Researcher: The target is 50S ribosomal protein L30 from Gemmatimonadota: MAKKKAPEPQKIAIKQIRSGIGRPTKHRRTLEALGIKRHQQTVIHNDTPAIRGMINQISHLVEVSEVEE

The starting binder is this nanobody, numbered sequentially along its chain: QVQLQESGGGLVQPGGSLRLSCAASGGTFSNAIMSWVRQAPGEGREWVSSISVSTGATFYADSVKGRFTIARDNVKNTLYLLMDSLKSDDTAVYYCAKTEIISPYTSIDHWGQGTQVTVSS

Modeller: Every structure and binding effect here is a computed prediction, not a measurement.

Researcher: Binder Y105 rests on target I44, and binder D109 hydrogen-bonds to target N46. Suppose someone swaps Y to M at position 105 and D to I at position 109. Is that an upgrade?

Modeller: No, a predicted downgrade, so the start stays. M105 keeps its contact, while I109 trades the hydrogen bond for packing on target T48. Leaving N46 without that partner may be the cost.

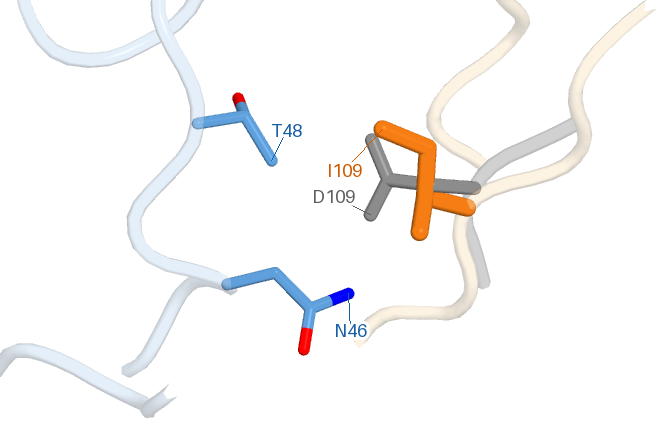
D to I at position 109 near target N46 and T48, with the old side chain gray, the new orange and the target's residues blue. The close-ups each come from a single predicted structure, whose polar contacts are dashed; the text counts only contacts that most of the models share.

Researcher: Binder S50 grazes target M54, and binder I101 lies against target H45. What do S to I at position 50 and I to Y at position 101 do?

Modeller: They greatly weaken predicted binding. No reliable pose emerges, perhaps because the larger side chains crowd the interface.

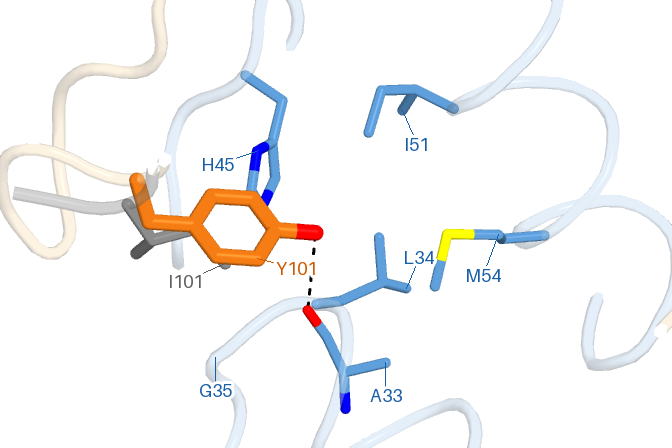
I to Y at position 101, near target L34, H45 and I51.

Researcher: Binder I33 touches target A33, L34 and M54. Is the binder improved by I to V at position 33, Y to I at position 105 and D to S at position 109?

Modeller: It appears not; predicted binding worsens sharply, and the pose is uncertain. Shrinking three contacting side chains together may remove too much interface.

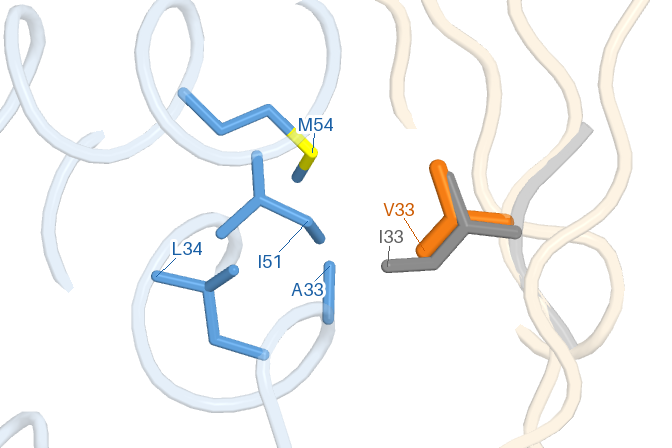
I to V at position 33, near target A33, L34 and M54.

Researcher: Binder F59 covers target R29, T30, A33 and M54, and binder P104 shares a backbone hydrogen bond with target I44. Does the mutant with F to W at position 59 and P to H at position 104 enhance binding?

Modeller: No, predicted binding is about the same, and neither swap stays. W59 adds contact with target K26 and a hydrogen bond to T30, without evident gain. H104 keeps the backbone bond, which needs no side-chain atoms.

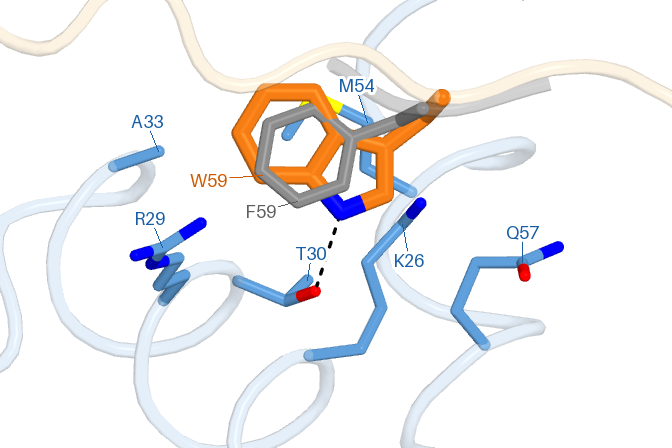
F to W at position 59, near target K26, T30 and M54.

Researcher: Binder T55 skims target R29 and E32. Any benefit from T to G at position 55, plus Y to R at position 105, beside target I44?

Modeller: None. They are a large predicted liability, with no dependable pose. Glycine may loosen the CDR2 loop, or charged arginine may suit nonpolar I44 poorly.

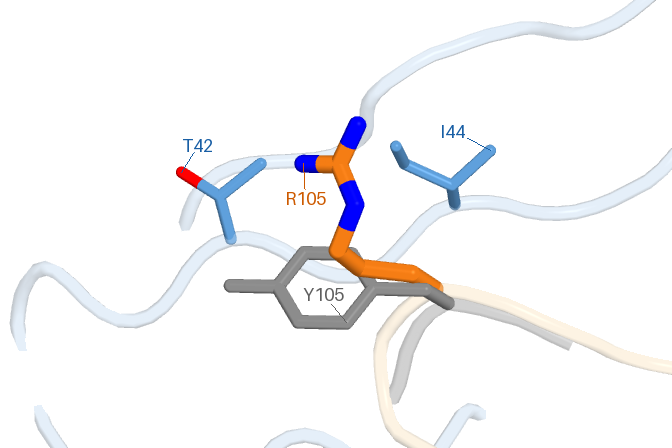
Y to R at position 105, near target T42 and I44.

Researcher: Binder I33 and F59 both touch target A33 and M54, while binder T106 brushes target I44. Would I to M at position 33, F to L at position 59 and T to L at position 106 be an upgrade?

Modeller: No, a predicted downgrade. M33 and L59 both lose target A33, and M33 also loses target L34, so thinner nonpolar packing is a plausible cause.

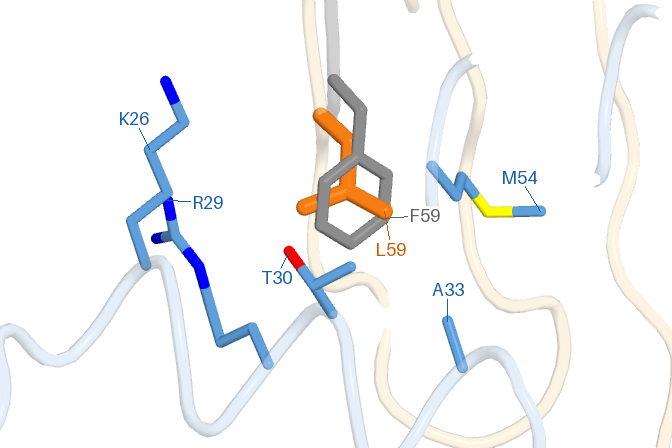
F to L at position 59, near target T30, A33 and M54.

Researcher: Binder S52 and T55 lightly touch the target helix around A33, and binder S107 skims target I44 through N46. What do S to L at position 52, T to Y at position 55 and S to N at position 107 do?

Modeller: They weaken predicted binding. All three gain packing, with hydrogen bonds from Y55 to target E32 and from N107 to target N46. But binder I33, W47 and A57 lose contacts, suggesting a disturbed fit.

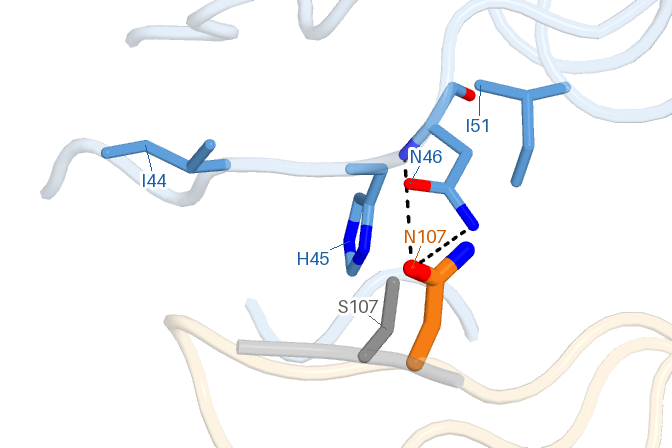
S to N at position 107, near target H45 and N46.

Researcher: Binder N31 has no lasting contact, and T106 hardly reaches target I44. Is the binder improved by N to D at position 31 and T to R at position 106?

Modeller: It appears not; the prediction hardly changes, probably because neither new charge engages the target. The start remains the best design so far.

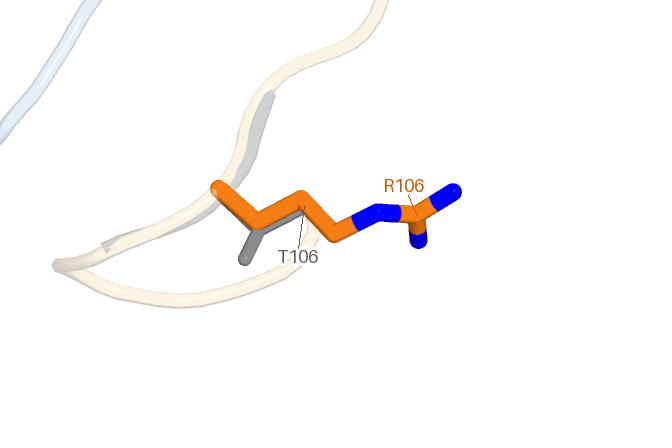
T to R at position 106, with no target residue close enough to draw.

Researcher: Does the mutant with S to R at position 50, T to R at position 55 and D to F at position 109 enhance binding? The old residues graze target M54, R29 and E32, and hydrogen-bond to N46.

Modeller: No, it sharply reduces predicted binding and leaves the pose unresolved. Arginine may be too large and charged to sit beside M54.

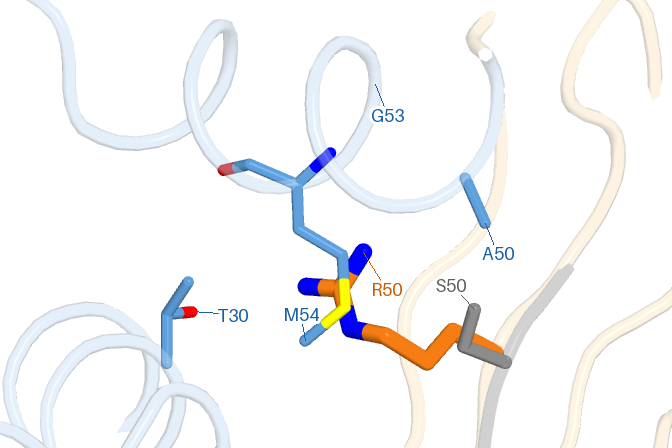
S to R at position 50, overlaid on the earlier pose near target A50 and M54.

Researcher: Binder S35 just reaches target A50. Any benefit from S to V at position 35, with I to M at position 33 on the target's A33, L34 and M54 patch?

Modeller: None; the predicted loss is large. Without a trustworthy pose, contacts cannot explain it.

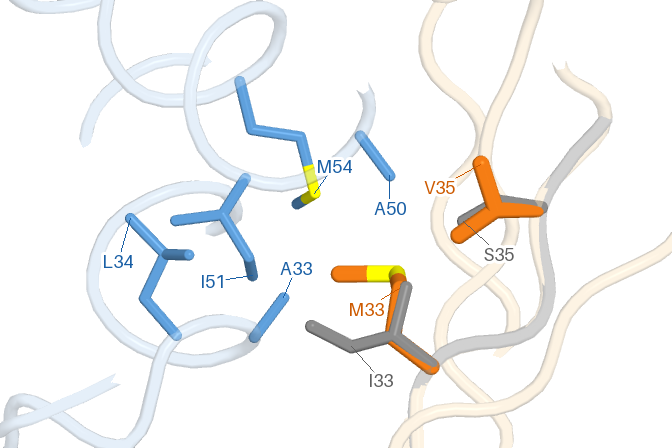
I to M at position 33 and S to V at position 35, overlaid on the earlier pose near target L34, A50 and M54.

Researcher: Binder S52 and T99 graze target A33 and H45 respectively, while binder D109 bonds to target N46. Suppose we take S to Y at position 52, T to E at position 99 and D to I at position 109. An upgrade?

Modeller: Yes, a predicted upgrade, and all three carry forward. E99 hydrogen-bonds to target H45 and N46, including the N46 backbone, and touches I51. Y52 meets target E32 and A33, and I109 meets target N46 and T48. The longer glutamate plausibly takes over D109's polar role, freeing position 109 for packing.

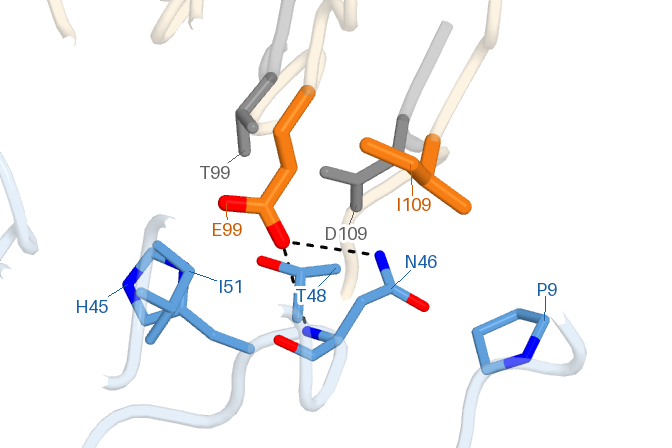
T to E at position 99 and D to I at position 109, near target H45, N46 and T48.

Researcher: Binder S50 brushes target A50 and M54, while binder P104 and Y105 hold target I44. What do S to L at position 50, P to T at position 104 and Y to W at position 105 do?

Modeller: Predicted binding falls far below the best design so far, with no convincing pose. Crowding at position 50 is again a suspect.

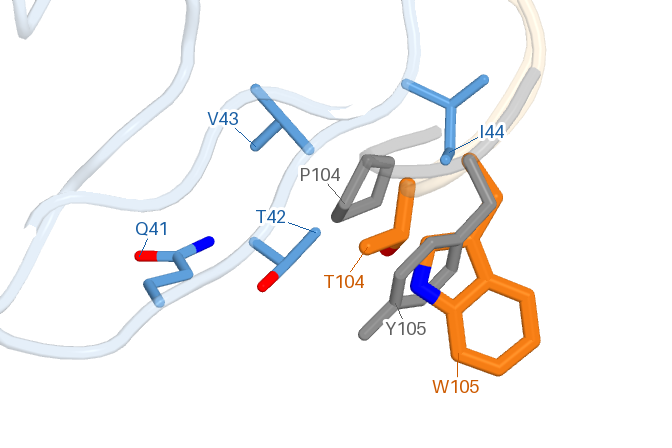
P to T at position 104 and Y to W at position 105, overlaid on the earlier pose near target Q41 through I44.

Researcher: Binder Y52 lies on target E32 and A33, and binder T55 skims E32. Is the binder improved by Y to R at position 52 and T to N at position 55?

Modeller: It appears not; predicted binding worsens. R52 keeps only A33, forming no salt bridge with E32, and N55 adds nothing. Flexible arginine may fit less snugly than the ring.

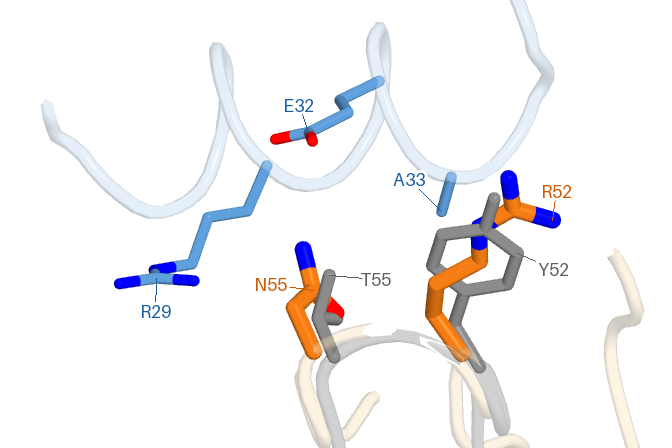
Y to R at position 52 and T to N at position 55, near target E32 and A33.

Researcher: Binder A57 touches target R29. Does A to W at position 57 enhance binding, alongside Y to S at position 52, which takes the ring off target E32 and A33?

Modeller: Yes, it enhances predicted binding, and both swaps stay. S52 retains A33, W57 rests on R29, and binder T55 gains E32. The broad indole may cover arginine better than alanine can.

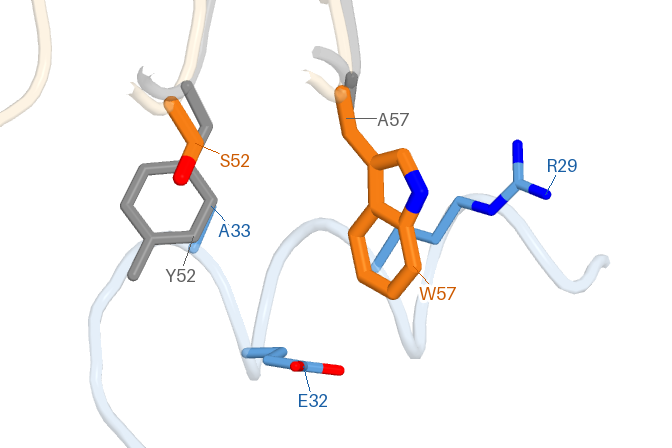
Y to S at position 52 and A to W at position 57, near target R29, E32 and A33.

Researcher: Binder F59 covers target K26, R29, T30, A33 and M54; binder I101 and P104 still meet target H45 and I44. Any benefit from F to Y at position 59, I to M at position 101 and P to F at position 104?

Modeller: None. They are a major predicted liability. M101 gains target L34, F104 gains target Q41, and Y59 hydrogen-bonds to T30 but loses R29 and A33. Binder V37 and W47 also lose contacts, so the framework may sit less well.

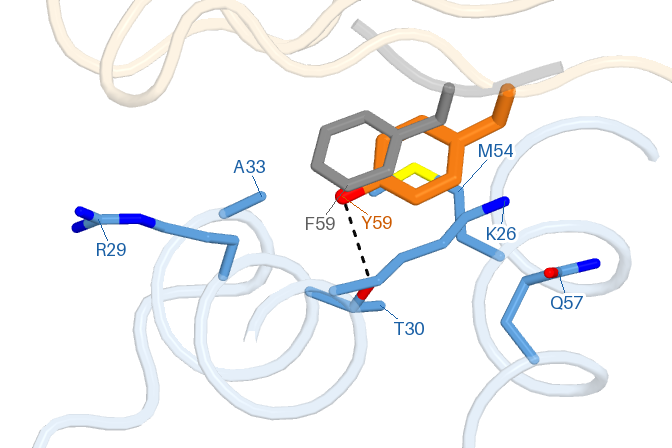
F to Y at position 59, near target R29, T30 and A33.

Researcher: Binder W57 covers target R29, and binder E99 bonds to target H45 and N46. Would W to R at position 57 and E to Q at position 99 be an upgrade?

Modeller: No, a steep predicted downgrade, without a settled pose. Arginine may repel R29, and neutral glutamine may accept hydrogen bonds less strongly.

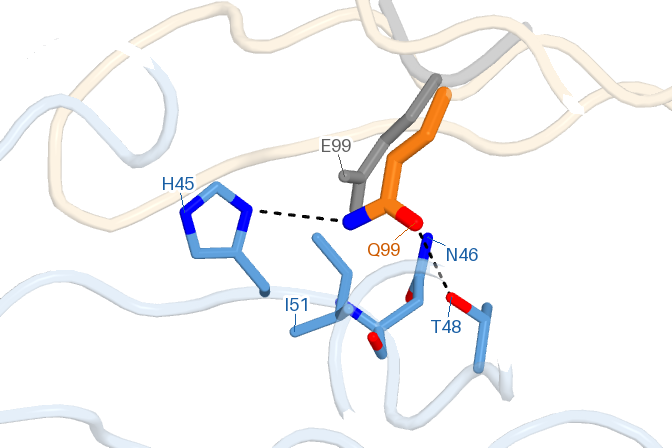
E to Q at position 99, near target H45 and N46.

Researcher: Binder S52 touches target A33, while binder T106 now has no steady partner. What do S to Y at position 52 and T to F at position 106 do?

Modeller: They strengthen predicted binding, and both carry forward. Y52 sits on A33 and F106 only grazes target I44, while binder T55 and S107 each lose a contact. The contacts don't explain this gain.

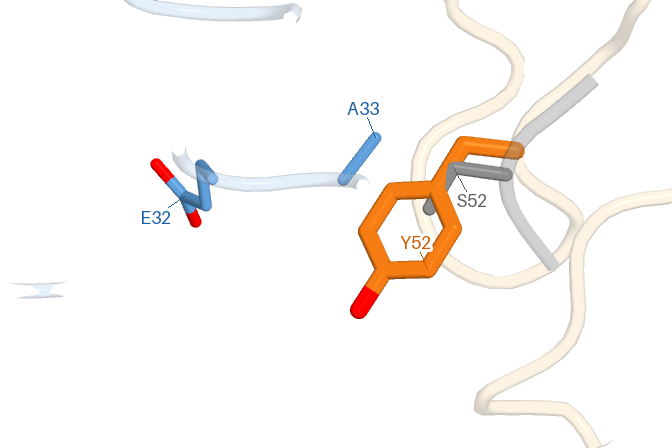
S to Y at position 52, near target E32 and A33.

Researcher: Binder Y52 rests on target A33, and binder I108 brushes target N46. Is the binder improved by Y to V at position 52 and I to N at position 108?

Modeller: It appears not; predicted binding worsens. The same contacts persist, leaving the cause unclear.

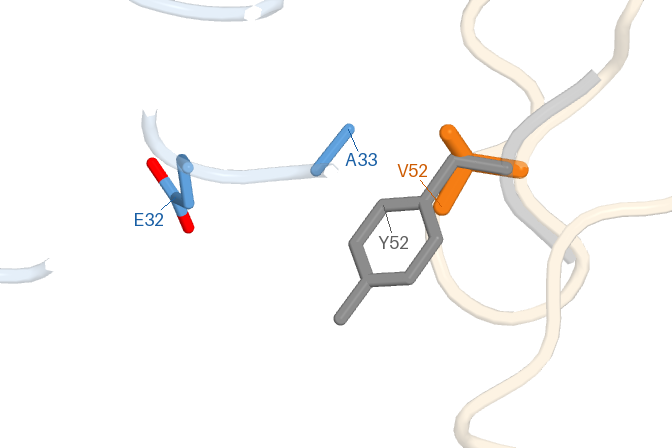
Y to V at position 52, near target E32 and A33.

Researcher: Binder W57 now spans target R29 and E32, and binder E99 holds target H45, N46 and I51. Does the mutant with W to A at position 57 and E to T at position 99 enhance binding?

Modeller: No, it greatly reduces predicted binding. A57 loses E32, T99 scarcely reaches H45, and binder S107 and I109 lose contacts with N46. Unravelling that polar network probably contributes.

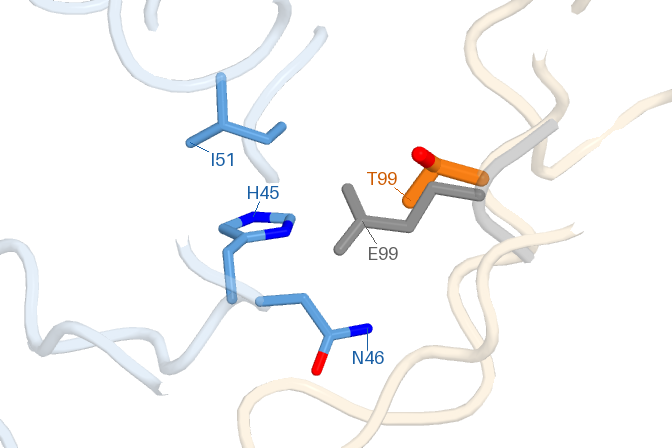
E to T at position 99, near target H45, N46 and I51.

Researcher: Which design is best overall?

Modeller: The one carrying Y52, W57, E99, F106 and I109, which has a confidently modelled interface and far better predicted binding than the start: QVQLQESGGGLVQPGGSLRLSCAASGGTFSNAIMSWVRQAPGEGREWVSSIYVSTGWTFYADSVKGRFTIARDNVKNTLYLLMDSLKSDDTAVYYCAKEEIISPYFSIIHWGQGTQVTVSS

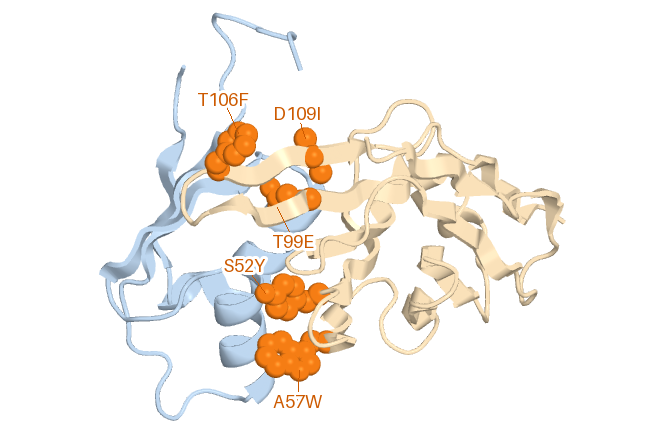
The final complex, target pale blue and binder pale orange, with changed side chains as orange spheres.

Researcher: What does this target want from a binder?

Modeller: The predictions favor glutamate at binder position 99, reaching target H45 and N46, supported by polar S107 and nonpolar I101 and I109. Target I44 takes a backbone bond from binder position 104 and packing from Y105.

On the target's helices, they favor aromatic binder residues Y52, W57 and F59 across target R29 to A33. Binder I33 and framework V37, R45 and W47 pack along target P49 to Q57.

They also favor keeping binder position 50 small, and avoiding arginine at 52 or 57 and new contacts that displace existing packing. Every mutant combines swaps, so each single-position preference remains an inference.